Side-chain substitutions in a minibinder against a clostridial UPF0122 protein

The target was the UPF0122 protein GXX35_08825 from Clostridia, or possibly one domain of it, with this sequence: MDELTKINLLYDFYGDFLTDKQKEIFELHFLNDLSLGEIAENYGVTRQGVYDILKRAQDILNGCEEKLGMIRRFEDLEKKVEKILQSLKELEVNVPEDYRNRIRKISNDVASLLKESGE

Its site was a largely helical surface where hydrophobic side chains lay among charged and polar ones. The starting binder had 65 residues, forming two helices joined by a loop: SEKIRKLEGLRRRAAEIAEAVSRLYDDLMRDYPGLKDLIERVRRLIEALGELYFYRARRKAIARH

In silico complex, binder last:
């Protein structure tokens, strides 16, 4: 998993452990693409001060994952879903059509476990 | 809040899938016993999927604040 994807997942799972200021600055930088300089101007602080706030926020988020492991469990879910879909497809091609529709519905339901955006 | 509802929704859907697989398992084992290893693999994987639910573990860790 790349670093940007991991940072966004950390915020998704644990953002509520951040202070309001930490959340705001995190979102401005990582979600709204403001530079550290632009954020520093908005808050009347140095670029280093903004960097320090972001670093502390990321340390808090990483500490949460160390204790709770929700991202690790989400990655395990993705891997298990992929294995299930492969096994269901294998089963589907080995049974007559009256079973294929039931297996196909289960496959669609399993695949939907990974679908969450836009809801 | 929303993340908790999402995880509970995933748990509920995984349980519904496991129930559907359990009903399918009995029928397939009766009609196609030669596929036993594959049918068992599917059942085991879906049971393990239910164990990935973070809901109870996450609530315990949060409640210990």
């Amino acid at each position: 998993m790349d670093e940007l994807t991991k940072i966004n997942l950390l915020y998704d799972f644990y953002g509520d452990f951040l202070t309001d200021k930490q959340k705001e600055i995190f979102e401005l930088h990582f979600l709204n693409d403001l530079s550290l300089g632009e954020i520093a101007e908005n808050y009347g602080v140095t670029r280093q001060g903004v960097y320090d706030i972001l670093k502390r926020a990321q340390d808090i988020l990483n500490g949460c994952e160390e204790k709770l492991g929700m991202i690790r469990r989400f990655e395990d879910l993705e891997k298990k879903v992929e294995k299930i879909l492969q096994s269901l497809k294998e089963l589907e091609v080995n049974v007559p059509e009256d079973y294929r529709n039931r297996i196909r519905k289960i496959s669609n339901d399993v695949a939907s476990l990974l679908k969450e955006s836009g809801e | 809040s929303e993340k908790i509802r999402k995880l509970e929704g995933l748990r509920r859907r995984a349980a519904e899938i496991a129930e559907a697989v359990s009903r399918l398992y009995d029928d397939l084992m009766r009609d196609y016993p030669g596929l036993k290893d594959l049918i068992e693999r599917v059942r085991r994987l879906i049971e393990a999927l239910g164990e990935l639910y973070f809901y109870r573990a996450r609530r315990k860790a949060i409640a210990r604040h």

All structures and binding outcomes described here were predictions, with no affinity measurements behind them. Each mutant was made from the best design so far, called the current lead, and its substitutions were carried forward only if it ranked higher.

The first mutant carried L52A in helix 2, where leucine had rested against target L77 and K80. Predicted affinity stayed about the same, and the starting design remained the current lead. Alanine made no lasting contact, and binder L49 lost touch with target L77, so this packing apparently mattered little in the starting pose.

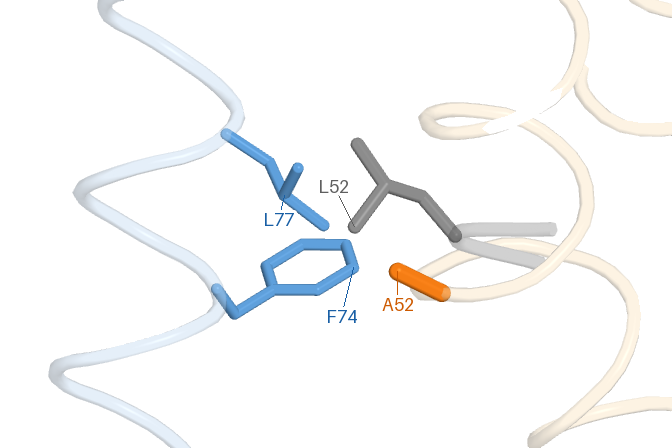
L52A beside target F74 and L77, with the old side chain gray, the new one orange and target residues blue. Only one of the repeated predictions is pictured each time, with dashes for its possible hydrogen bonds; only those that persist from model to model count as bonds in the text.

R41A and F54D were made together in helix 2. The arginine had formed a salt bridge with target E90, while the phenylalanine had no regular partner. The predicted effect was much stronger binding, and this mutant became the current lead. The binder shifted, setting A41 against target S87 and its own R44 against target I84, while D54 made no stable contact. Removing a long, charged side chain may have let the helix seat better, but neither substitution was tested alone.

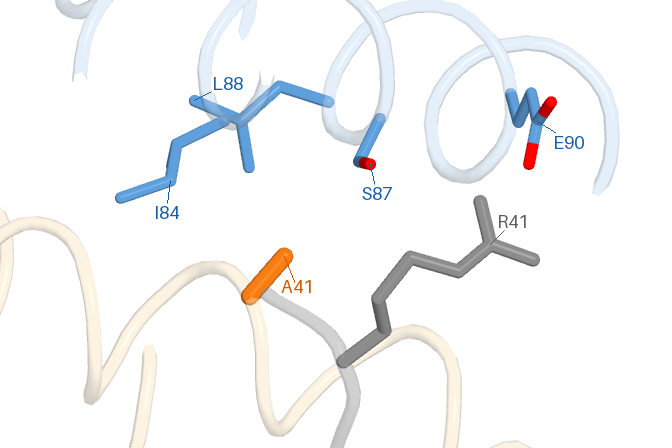
R41A with target I84, S87, L88 and E90.

In helix 1, I17V shortened a side chain lying against target D109 and L113, and R23F replaced one that only grazed target R102. The double mutant was predicted to underperform the current lead by a wide margin. No reliable bound arrangement emerged, so contacts could not explain the loss or assign it to either substitution.

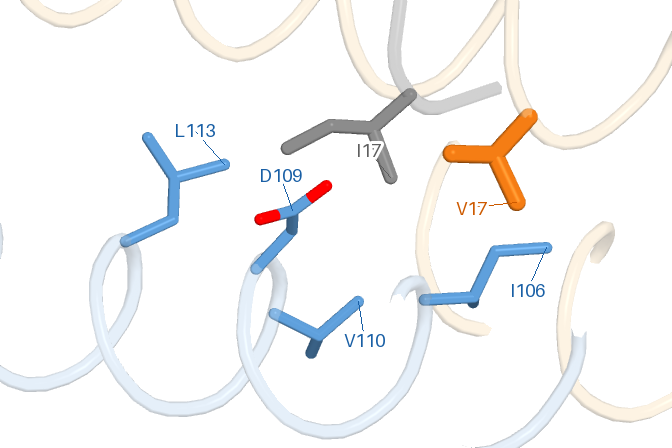
I17V overlaid on the earlier pose, with target I106, D109, V110 and L113.

R30Y was paired with L38A. The helix 1 arginine had brushed target Y99, and the helix 2 leucine had touched target L91 and N94. Modelled binding was preserved, and the current lead stood. In a shifted pose, A38 met target L88, and binder L28 and Y32 reached target V95, perhaps offsetting packing lost by binder L24 and D27.

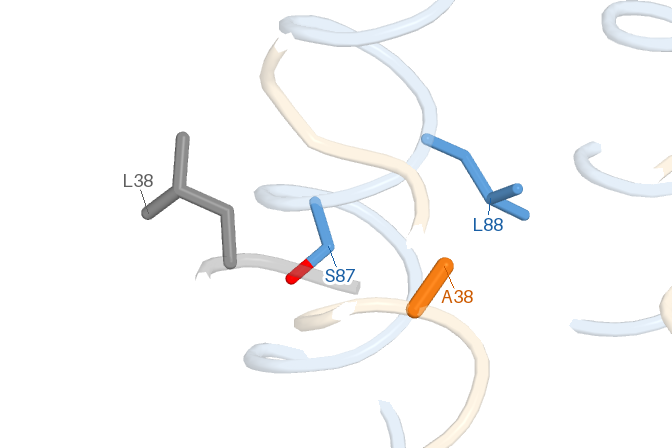
L38A with target S87 and L88, the old binder overlaid on the new pose.

L28Y enlarged a helix 1 residue that lay against target Y99. This mutant was expected to bind far less avidly than the current lead. It could not be placed on the target with confidence. One plausible reason was that the rigid phenol ring did not fit the space that had held leucine.

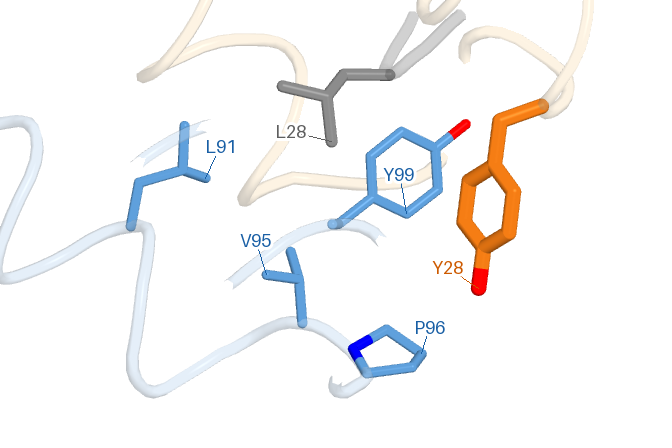
L28Y overlaid on the earlier pose, with target L91, V95, P96 and Y99.

R56Y replaced a helix 2 arginine that touched target S117 and hydrogen-bonded to its backbone. Predicted affinity went up, and the mutant became the current lead. The pose moved, with tyrosine lying against target D12 and F13 and hydrogen-bonding to D12, while binder I17 regained target V110. An aromatic ring probably suited this partly hydrophobic region better than a charged group did.

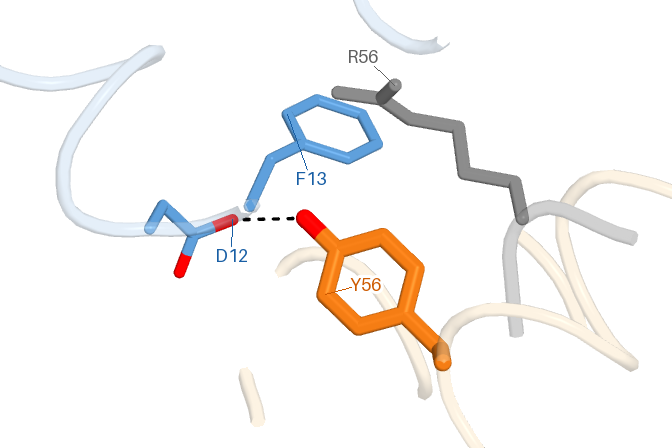
R56Y with target D12 and F13, the old binder overlaid on the new pose.

The next mutant combined D27Y and A63W. In helix 1, the aspartate had made a salt bridge to target R102 and a backbone hydrogen bond to target Y99; late in helix 2, the alanine had touched target D16 and F17. The computed effect was much weaker binding. Y27 lay against target Y99 and R102, trading the salt bridge for a hydrogen bond, and W63 kept only target F17. The lost charge pair, the bulk of tryptophan, or both could have been responsible.

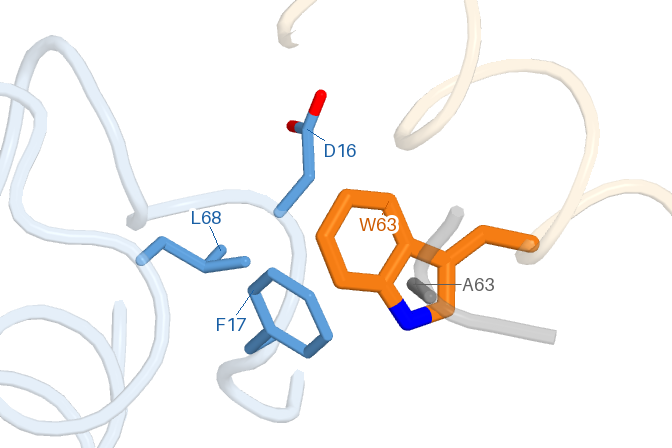
A63W with target D16, F17 and L68.

L35A trimmed a leucine in the binder's loop that had contacted target L91. In the prediction, this binder fell far short of the current lead. Alanine had no persistent contact, and new packing by binder V21 and Y32 did not compensate. The leucine probably provided a hydrophobic anchor for the turn between the helices.

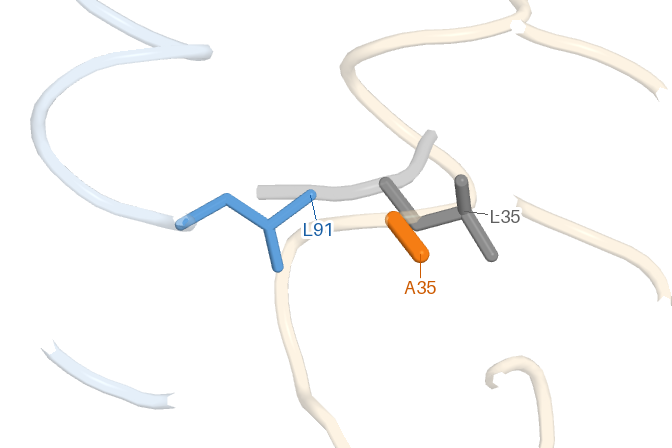
L35A with target L91.

D27A and L52Q changed the aspartate paired with target R102 and a leucine that by then sat among target M70, R73, F74 and L77. Predicted binding was impaired. A27 kept the backbone hydrogen bond to target Y99 but lost the salt bridge, and Q52 touched only target M70. Either removing the charge or putting an amide in a mostly hydrophobic patch could have caused the decline.

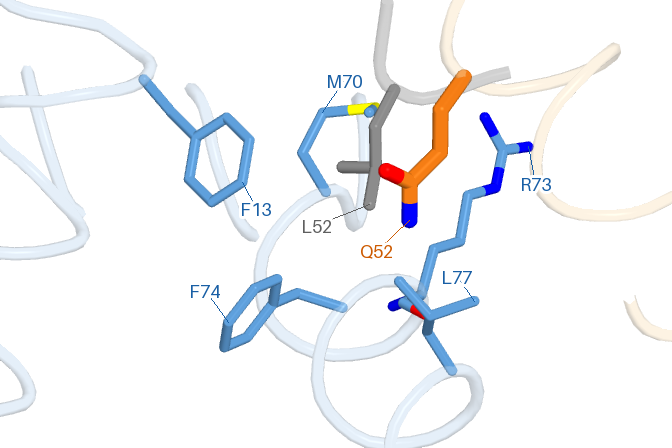
L52Q with target F13, M70, R73, F74 and L77.

R58A removed a helix 2 arginine that had no consistent partner on the target. The mutant was expected to bind more avidly than the current lead, and took its place. The binder shifted, A58 settled against target M70, and binder V21 and L24 recovered contact with target I106. A nonpolar side chain probably allowed an approach to the methionine that arginine had hindered.

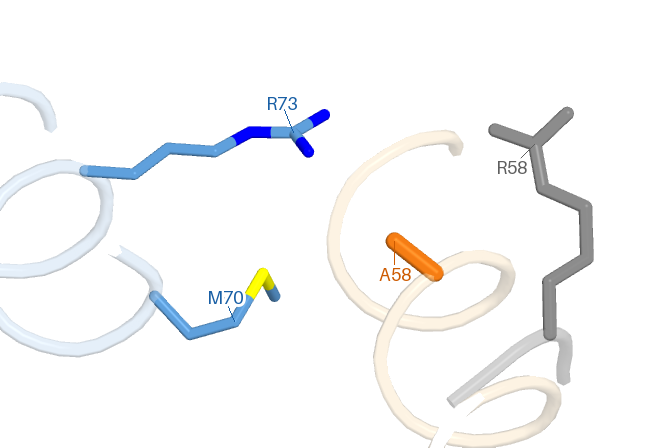
R58A with target M70 and R73, the old binder overlaid on the new pose.

I4V, at a helix 1 position outside the interface, was combined with Y56F. The tyrosine now lay against target L113 and S117 and hydrogen-bonded to the serine. Predicted affinity was essentially unchanged. V4 stayed out of contact, and F56 kept the packing without the hydrogen bond, suggesting that the ring mattered more than its hydroxyl.

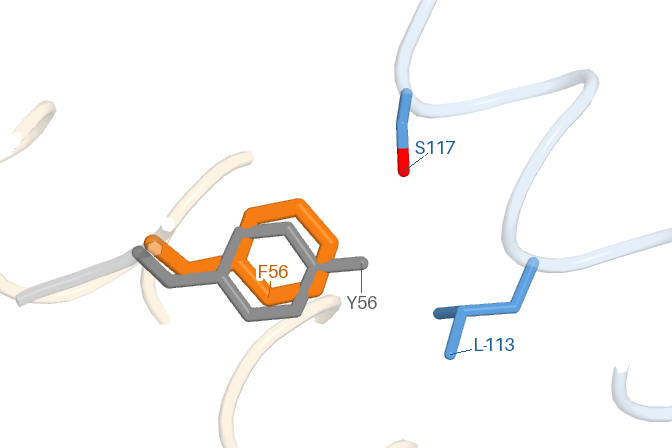
Y56F with target L113 and S117.

I62A, near the end of helix 2, cut back an isoleucine nestled among target Y14, F17, L68 and M70. The expected effect was weaker binding. Alanine held none of these contacts, the pose shifted, and binder R13 lost its salt bridge to target E116. A methyl group was probably too short to reach into this hydrophobic cluster.

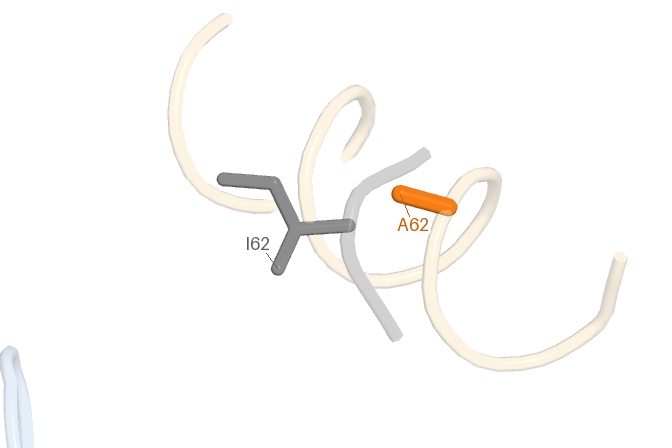
I62A, the old binder overlaid on the new pose, with no target residue near enough to be drawn.

I17L moved the branch point of a helix 1 side chain touching target D109. The mutant matched the current lead in predicted binding. Leucine kept that contact and added target V110 without evident benefit, so either isomer seemed to fit.

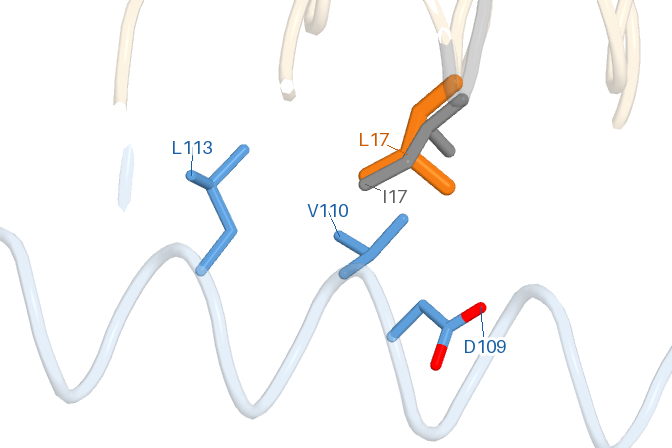
I17L with target D109, V110 and L113.

E51Q neutralized a helix 2 glutamate that lay against target L77 and formed a salt bridge with target K80. Computed binding was preserved. Glutamine kept the packing and hydrogen-bonded to the lysine, which gained a salt bridge with binder E47. That exchange of partners may have covered the loss.

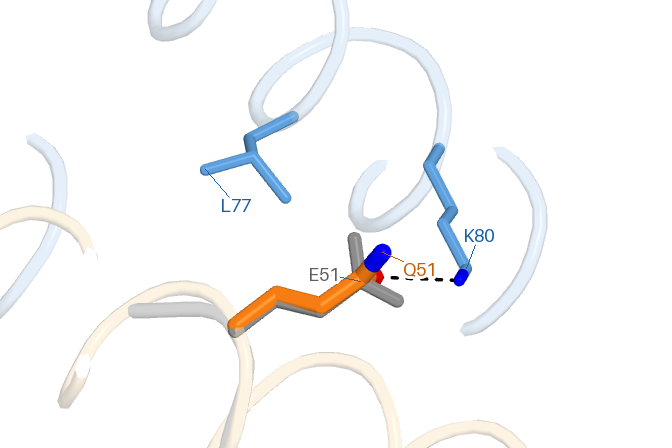
E51Q with target L77 and K80.

K6H and A41M altered both helices. The lysine had hydrogen-bonded to the backbone of target E116 and E119, and the alanine had touched target S87 and L88. This binder was expected to bind about as avidly as the current lead. H6 kept only the bond to target E116, while M41 added target L91. A small loss and gain may have cancelled, or both substitutions may have been neutral.

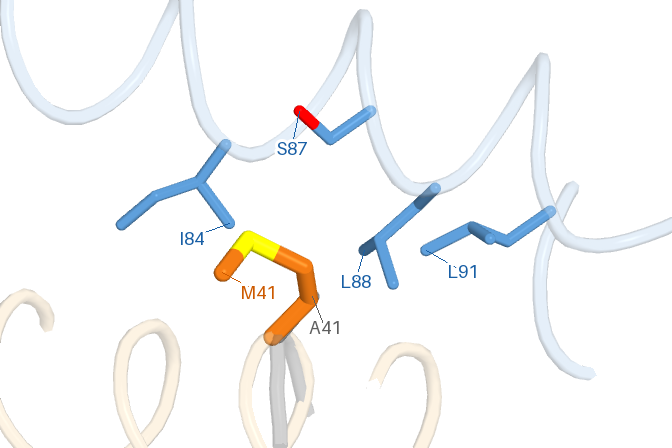
A41M with target I84, S87, L88 and L91.

L52M replaced a leucine that in this pose contacted target L77 and L114. Predicted affinity stayed level. Methionine kept both partners and also reached target L113. Together with the earlier alanine mutant, this suggested a position tolerant of different nonpolar side chains.

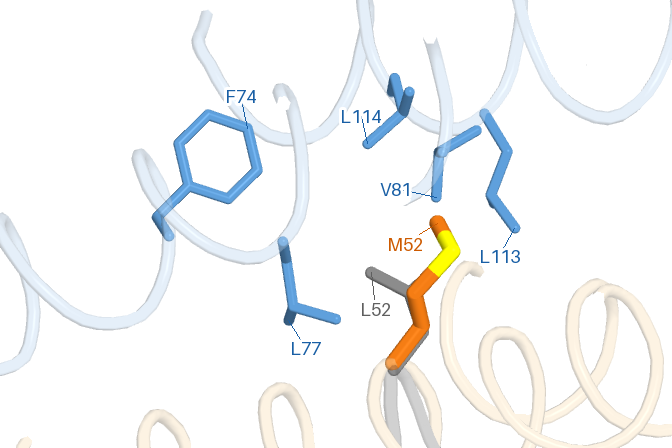
L52M with target F74, L77, V81, L113 and L114.

A58V enlarged the alanine facing target M70. The modelled effect was neither stronger nor weaker binding. Valine touched the same methionine, so there appeared to be room for a little more bulk but no reward for it.

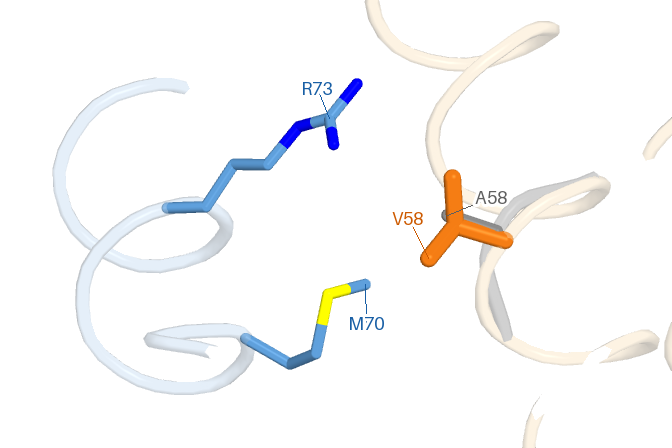
A58V with target M70 and R73.

R59N shortened a helix 2 arginine that lay against target F13 and hydrogen-bonded to the backbone of target S117. The mutant was predicted to match the current lead. Asparagine lost that bond but touched target F13 and M70, and binder R44 gained a hydrogen bond to target S87. The positive charge at position 59 therefore seemed dispensable.

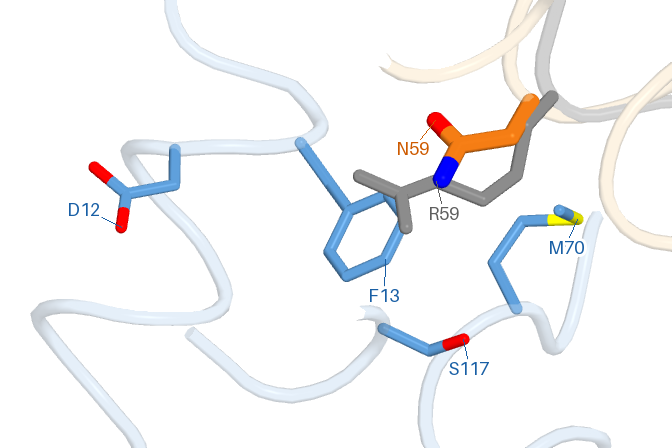
R59N with target D12, F13, M70 and S117.

The best design overall carried R41A, F54D, R56Y and R58A, and ranked far above the start in predicted binding: SEKIRKLEGLRRRAAEIAEAVSRLYDDLMRDYPGLKDLIEAVRRLIEALGELYDYYAARKAIARH

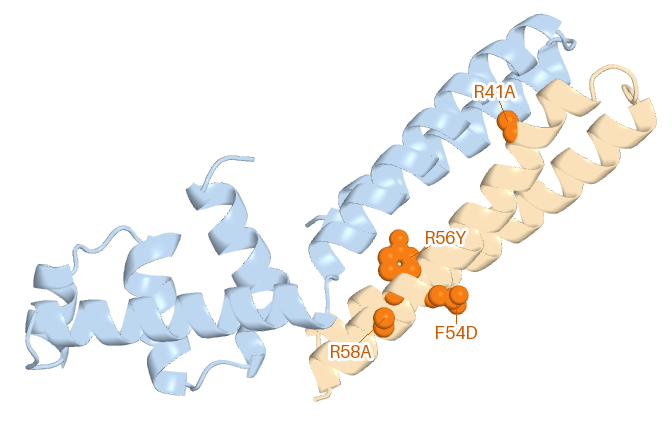
The final complex, with the target pale blue, the binder pale orange and side chains that differ from the start as orange spheres.

For this target, the predictions favored hydrophobic anchors at both ends of helix 2: binder L35 in the loop, near target L91 and N94, and binder I62 against target Y14, F17, L68 and M70. They preferred an aromatic ring to arginine at binder position 56, beside target L113 and S117, and a small nonpolar residue at 58, facing target M70. Alanine or methionine at 41 suited target S87 and L88, although the gain from replacing arginine was seen only together with F54D. In helix 1, they favored leucine at 28 against target Y99 and, less certainly, aspartate at 27 to pair with target R102.

Binder positions 17 and 52 accepted similar hydrophobic residues, and 51 and 59 accepted neutral amides. The predictions argued against trimming 35 or 62 to alanine and against tyrosine at 28. They also disfavored I17V with R23F, D27Y with A63W, and D27A with L52Q, without separating the members of each pair.